# Designing a nanobody against archaeal RaiA

This site on the archaeal ribosome-associated translation inhibitor RaiA poses a mixed chemical problem. A strand and its flanking loops offer backbone hydrogen bonds, while a neighboring helix brings nonpolar surface and basic side chains close together. A binder has to displace water from this surface without leaving polar groups unpaired.

Target sequence: MEEESRKLGGNIELSGFRDIDSSSMIVLKKIIGNHARRISELAKKMENLHIILKPIHQREKSEKYEVHAKVLDGGKVYASEAVDRNLFVAIDDVLKRVQREME

Starting nanobody: EVQLVESGGGVVQPGGSLRLSCAASGFTVSDSVMYWYRQAAGIERELIAYITSDGSTKYVDSVKGRFTISRDNSENTMYLQMNSLRAEDTGLYYCARSEFLWREDGGIEADPDHWGQGTLVTVSS

Predicted starting complex, target first:
Amino acid sequence: MEEESRKLGGNIELSGFRDIDSSSMIVLKKIIGNHARRISELAKKMENLHIILKPIHQREKSEKYEVHAKVLDGGKVYASEAVDRNLFVAIDDVLKRVQREME
Amino acid sequence: EVQLVESGGGVVQPGGSLRLSCAASGFTVSDSVMYWYRQAAGIERELIAYITSDGSTKYVDSVKGRFTISRDNSENTMYLQMNSLRAEDTGLYYCARSEFLWREDGGIEADPDHWGQGTLVTVSS
């Protein structure tokens, strides 16, 4: 019987998170890491998981977070977007959406 | 149990070469991010090179062109070939691993979860 290893070792890239407080970042990285492990199980070779937090504009007094996710898997690209007033919800949602695209 | 054991360190003259080995157990090197760090006396450990699961490599400028990271999956071992060694390369060399390589706005946030005990490289006349 041949025992197979987990397929980890890729990149997790975050863009646009410079202004997020450190305590929130700790929680976000745990959420993202858990999703990244699930994405690695779906992928043949997850090379990069890129999460982009779009700049927030406050002119209309609407405080929504728009996040994009992109997975590079063996040359194939999967992408998703999500918007929510709660950043943790937006991140969880965008990562669930990209996983559905990979199924 | 995850373990990393470095070997291959020693004393070498400037301009010489050494090959360091990092034997891994408890995980597969090609399913992780693998790193080489070094530590000179009185200085914090510095990341010098890494290799991701797909085989992509990166080096800091001070070693680029002189050091080559590689791995042998059949031996579950990572290597660091060090050529054109200089006195400033003297230090304790560690291998390390993590599940993923985190990047944020252009910066590397390497946070290895396992480390070897280190192997000493001395470059002197």

All structures and binding outcomes here are computed predictions, and none comes from an experiment. Residues are numbered sequentially along each chain, without an antibody numbering scheme. Each variant is made from, and compared with, the best design so far, called the reference.

## CDR3 along the target strand

Replacing binder Leu101 with Thr is predicted to destabilize the complex greatly. Both residues form backbone hydrogen bonds with target Gly10 and Ile12 and rest against Asn11. Nearby, binder Val33 and Ser53 lose their packing against target Gly9, which binder Phe100 now touches, and binder Glu99 leaves target Leu8. The β-branched threonine may disturb how this loop is held, though the contacts do not clearly explain so large a penalty.

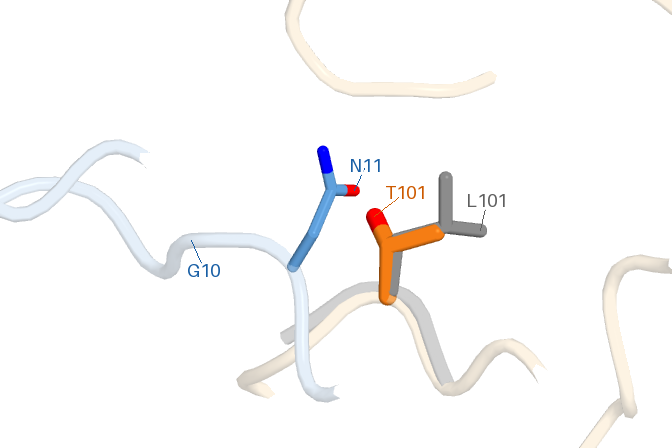
Binder Leu101 to Thr, with the old side chain in gray, the new one in orange, and target Gly10 and Asn11 in blue. Here and below, any dashes link polar atoms that lie close in one sampled model; some don't hold up in repeat predictions, and the text doesn't count them.

Together, Phe100 to Met and Arg103 to Gly are predicted to be very harmful. In the reference, binder Phe100 nestles among target Leu8, Gly10, Ile12, Ala36, Arg37 and Met46. Binder Arg103 lies over target Asn11 and Glu13 and pairs its backbone with Ile12 and Leu14. The variant cannot be placed reliably, so its contacts are unknown. Both the missing ring and a more flexible backbone could contribute.

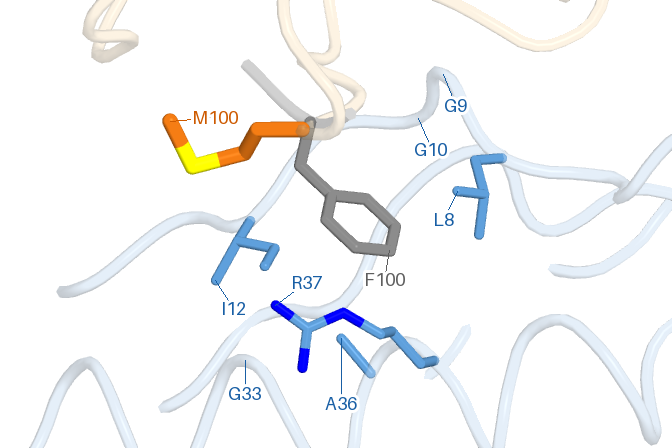
Phe100 to Met, overlaid on the reference pose near target Leu8, Ile12, Ala36 and Arg37.

The variant with Glu99 to Val and Asp105 to Ala is predicted to destabilize the complex. Binder Val99 keeps the backbone bond to target Gly9 but gives up salt bridges to Arg6 and Arg37. Binder Ala105 only grazes target Leu14, whereas aspartate hydrogen-bonds to the backbone of Leu14 and Gly16. Removing two acids beside a basic surface probably costs attraction, but their shares cannot be separated here.

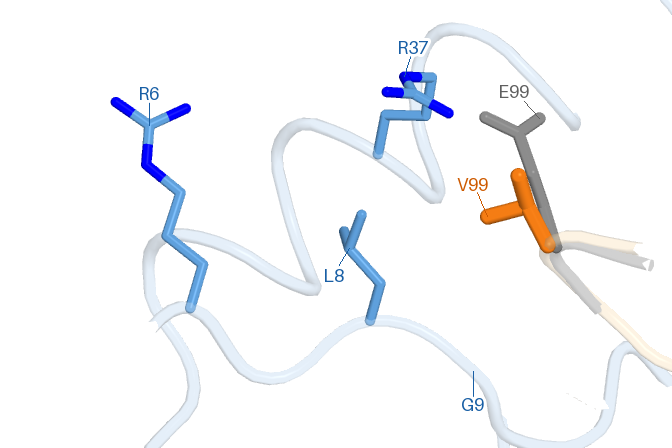
Glu99 to Val, with target Arg6, Leu8, Gly9 and Arg37.

Combining Val33 to His in CDR1 with Arg103 to Ser is predicted to be harmless, with no clear gain, so the reference stays. Binder His33 adds a hydrogen bond to the backbone of target Gly9. Binder Ser103 loses contact with target Asn11 and Glu13 yet remains paired with Ile12 and Leu14. The pose shifts, and binder Ser53 and Glu99 lose contacts around target Leu8 and Gly9. The backbone at position 103 may matter more than its side chain, although histidine could be masking a loss.

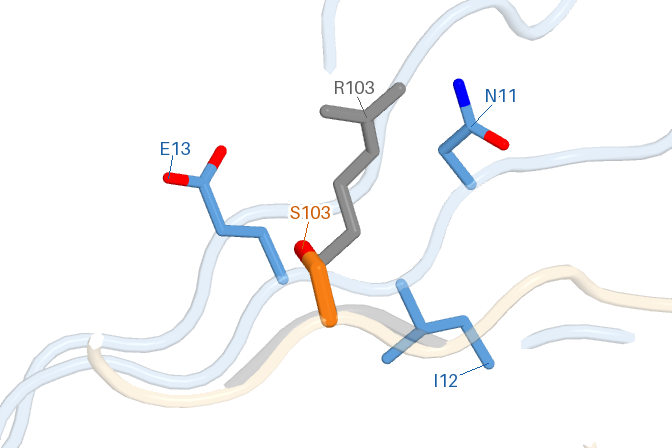
Arg103 to Ser, beside target Asn11, Ile12 and Glu13.

## Between the strand and the helix

For Trp102 to Leu with Arg103 to Gly, the prediction is a severely destabilized complex. Binder Trp102 normally spans from Ile12 and Leu14 on the target strand to Lys29, Ile32 and Gly33 on the helix. No dependable pose emerges for the variant. Leucine may be too small to bridge that gap, and glycine may loosen the strand pairing.

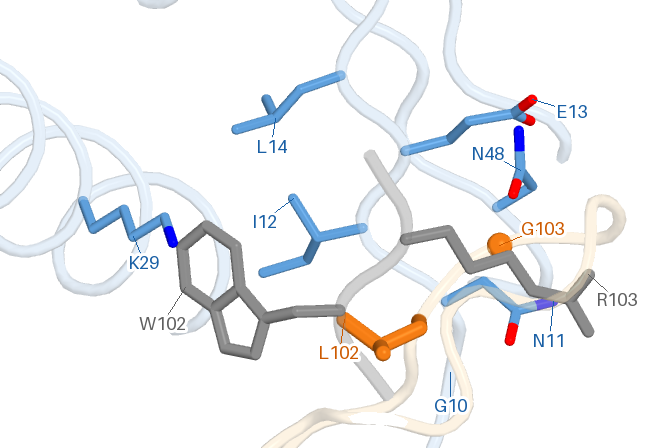
Trp102 to Leu and Arg103 to Gly, overlaid on the reference pose near target Asn11, Ile12, Glu13, Leu14 and Lys29.

Changing binder Glu104 to Val is predicted to stabilize the complex, and this variant becomes the reference. A salt bridge to target Lys29 gives way to nonpolar contact with Leu14. Next door, binder Asp105 gains packing against target Phe17 and hydrogen bonds to the backbone of Phe17 and Arg18, while binder Asp31 loses touch with target Lys7. Covering Leu14 and seating the adjacent residue appear to be worth more than the charge pair.

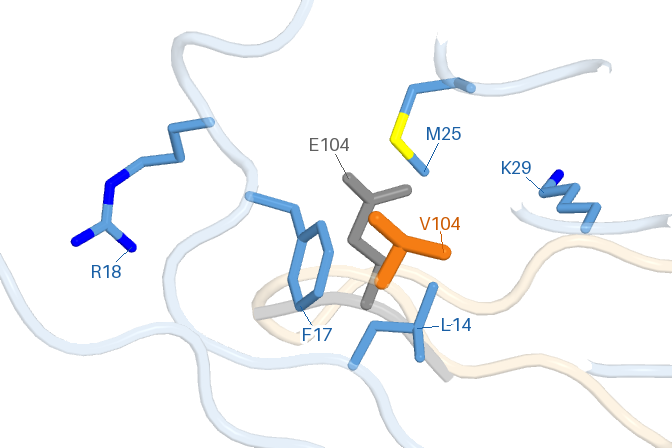
Glu104 to Val, among target Leu14, Phe17, Arg18, Met25 and Lys29.

Ser53 to Glu in CDR2, paired with Leu101 to Asn, is predicted to be harmful. Binder Ser53 sits against target Gly9 and hydrogen-bonds to its backbone, whereas glutamate merely brushes Asn11. Binder Asn101 keeps its backbone pairing and adds a hydrogen bond to target Asn11. However, the pose moves, separating binder Phe100 from target Gly10 and binder Trp102 from target Leu14. The new bond apparently does not repay the poorer fit.

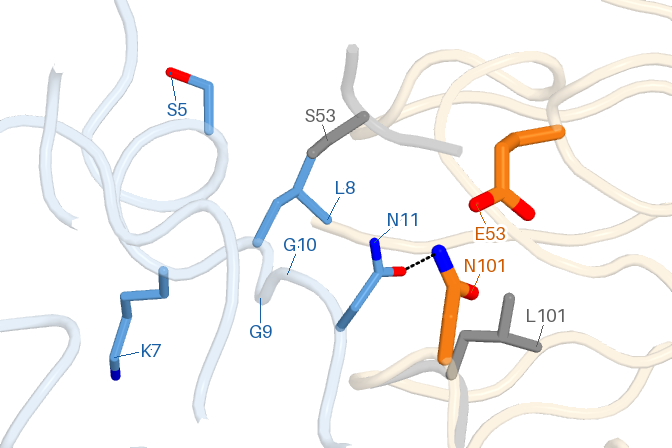
Ser53 to Glu and Leu101 to Asn, with target Lys7 through Asn11.

On its own, Trp102 to Gln is predicted to be highly harmful. The binder's glutamine still reaches target Ile12 and Lys29, but no longer Leu14, Ile32 or Gly33. This single replacement suggests that a narrow polar amide cannot stand in for the broad, largely nonpolar indole.

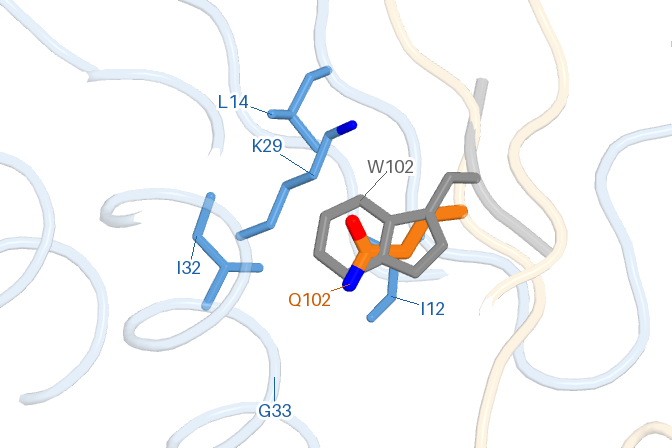
Trp102 to Gln, facing target Ile12, Leu14, Lys29, Ile32 and Gly33.

A variant carrying Phe100 to Trp and Trp102 to Arg is predicted to destabilize the complex sharply. Despite its size, binder Trp100 loses phenylalanine's contacts with target Arg37 and Met46. Binder Arg102 touches only target Lys29, a like charge, and binder Asp105 no longer packs against target Phe17. Poor shape at one position and unsuitable charge at the other are both plausible causes.

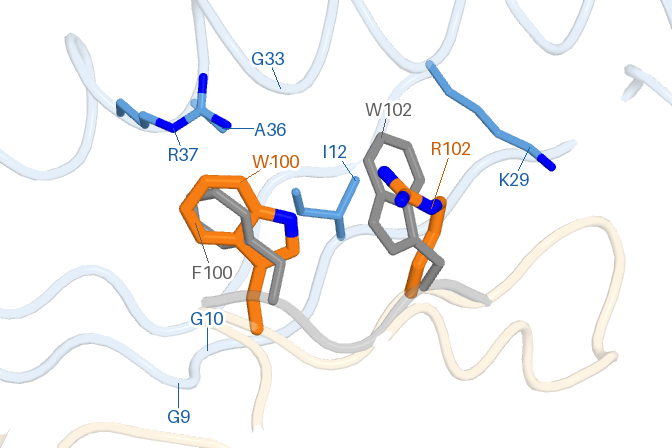
Phe100 to Trp and Trp102 to Arg, with target Gly10, Ile12, Lys29, Ala36 and Arg37.

With Phe100 to Pro, the predicted effect is very harmful. The reference ring contacts target Gly10, Ile12, Ala36, Arg37 and Met46, but the variant's placement is too uncertain to assign contacts. Proline lacks that reach and also constrains the backbone, which could distort the start of the binder's paired strand.

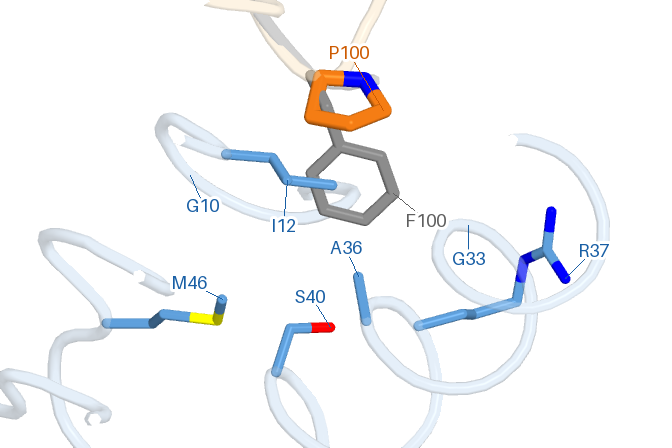
Phe100 to Pro, overlaid on the reference pose near target Ile12, Ala36, Arg37 and Met46.

## The flanking loops

The replacements Asp105 to Glu and Ile108 to Leu are predicted to be helpful, and both pass into the reference. Like aspartate, binder Glu105 pairs with the backbone of target Leu14, hydrogen-bonds to Gly16 and Phe17, and forms a salt bridge with Arg18. It adds packing against Gly16, though a bond to the Arg18 backbone is absent in this model. Elsewhere, binder Asp31 engages target Lys7 and Leu8, and binder Glu99 gains a salt bridge to target Arg6. Neither residue at binder position 108 makes steady target contact. The longer acid may fit the loop better, but an indirect contribution from leucine remains possible.

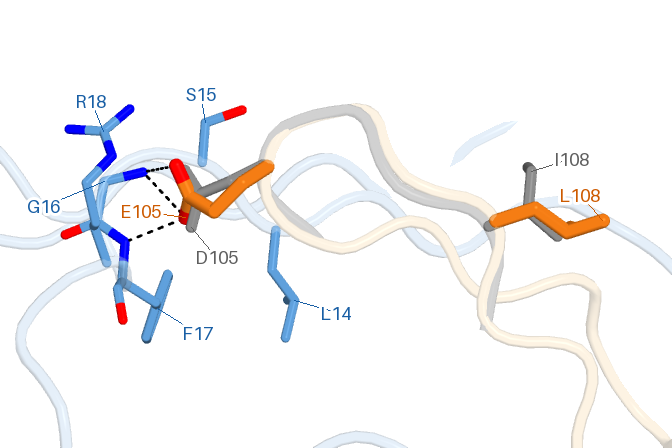
Asp105 to Glu and Ile108 to Leu, with target Leu14 through Arg18.

In CDR2, Thr52 to Leu and Asp54 to Ser are together predicted to stabilize the complex, and both are carried forward. Binder position 52 skims target Gly9 before and after, with leucine also just reaching Asn11. Binder position 54 has only marginal contact with target Lys45 in either form. These faint contacts do not explain the gain.

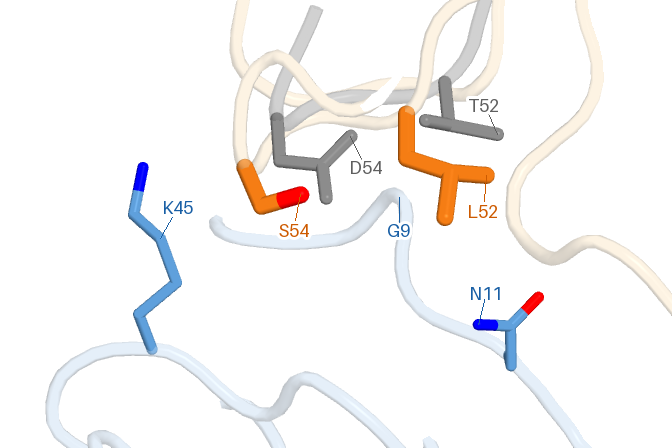
Thr52 to Leu and Asp54 to Ser, near target Gly9, Asn11 and Lys45.

## Charged and nonpolar surfaces under CDR3

Made alone, Glu99 to Val is predicted to be strongly harmful. Binder Val99 preserves packing against target Leu8 and the backbone bond to Gly9, but it can only lean on Arg37, where glutamate forms a salt bridge. The lost charge pair is the likeliest cause, consistent with the earlier variant containing this replacement.

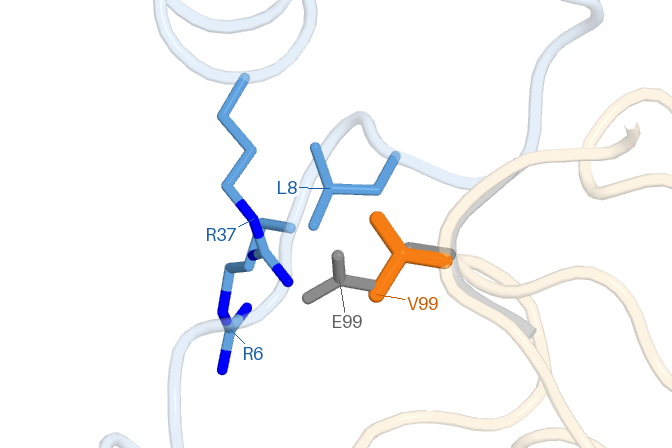
Glu99 to Val, beside target Arg6, Leu8 and Arg37.

When Phe100 to Leu accompanies Trp102 to Phe, the complex is predicted to be greatly destabilized. Binder Leu100 retains target Leu8, Ile12 and Ala36 but loses Gly10, Arg37 and Met46. Binder Phe102 keeps tryptophan's partners except target Gly33. Both replacements are nonpolar but smaller, suggesting that hydrophobicity without the matching size and shape is insufficient.

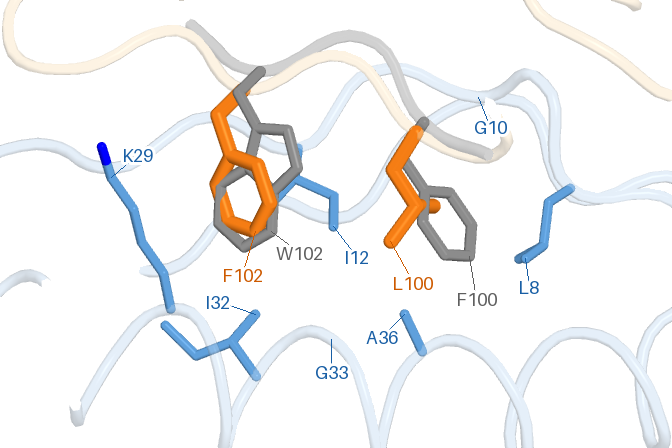
Phe100 to Leu and Trp102 to Phe, among target Leu8, Ile12, Lys29, Ile32, Gly33 and Ala36.

Changing only Phe100 to Ile is predicted to destabilize the complex severely. The binder's isoleucine holds on to just target Leu8 and Ile12, losing the helix along with Gly10 and Met46. Binder Trp102 also parts from target Gly33, and a new backbone bond between binder Asp31 and target Gly9 does not compensate. A short, branched side chain seems unable to fill the space that the flat ring occupies.

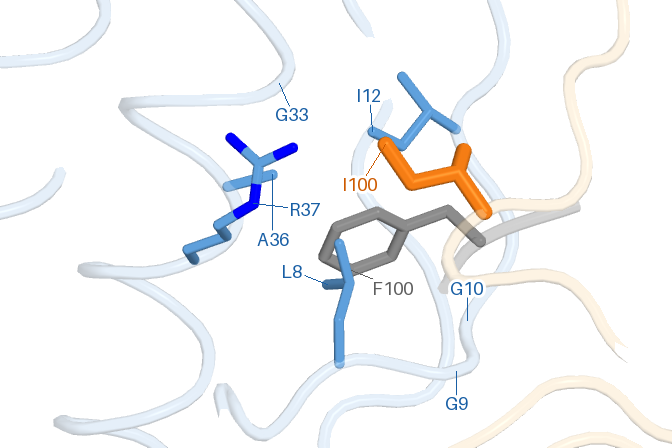
Phe100 to Ile, with target Leu8, Gly10, Ile12, Ala36 and Arg37.

The replacement of binder Glu105 with Arg is predicted to be harmful. Backbone pairing with target Leu14 survives, but the hydrogen bonds that the current reference makes to the backbone of Gly16, Phe17 and Arg18 disappear, as does most packing along that loop. The salt bridge to target Arg18 becomes a close approach of positive charges. This loop appears to suit a carboxylate, which can accept bonds from backbone amides while pairing with arginine.

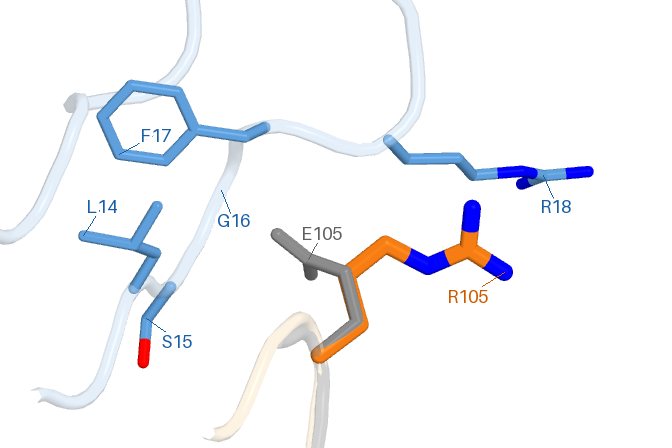
Glu105 to Arg, alongside target Leu14 through Arg18.

## The whole interface

The best design carries Thr52 to Leu, Asp54 to Ser, Glu104 to Val, Asp105 to Glu and Ile108 to Leu. It is predicted to form a far more stable complex than the starting nanobody, and its interface is modelled with confidence.

Final sequence: EVQLVESGGGVVQPGGSLRLSCAASGFTVSDSVMYWYRQAAGIERELIAYILSSGSTKYVDSVKGRFTISRDNSENTMYLQMNSLRAEDTGLYYCARSEFLWRVEGGLEADPDHWGQGTLVTVSS

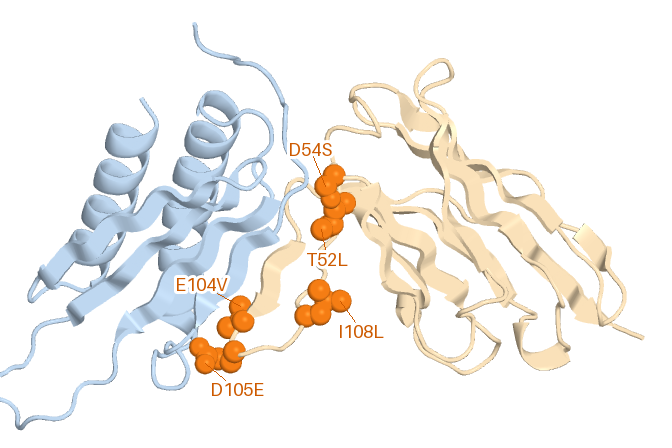
The final complex, with the target in pale blue, the binder in pale orange, and side chains that differ from the start as orange spheres.

The predictions favor a CDR3 whose backbone, at positions 99, 101, 103 and 105, pairs with target Gly9, Gly10, Ile12 and Leu14. Binder Phe100 and Trp102 fill the space between strand and helix, and a nonpolar Val104 covers target Leu14. Acids flank this core: binder Glu99 meets target Arg37, binder Glu105 meets target Arg18 and its loop backbone, and binder Glu109, never varied, meets target Lys29. Leucine is favored over threonine at binder position 101, while position 103 accepts serine, at least alongside His33. Binder Asp31, Val33 and a small Ser53 support the target loop around Gly9, and binder Leu52 and Ser54 are favored as a pair for unclear reasons.

The predictions argue against shrinking or reshaping either aromatic residue, removing the charge at binder position 99, or reversing it at 105. Glycine at 103 and glutamate at 53 also deserve caution, although each appears only alongside another replacement.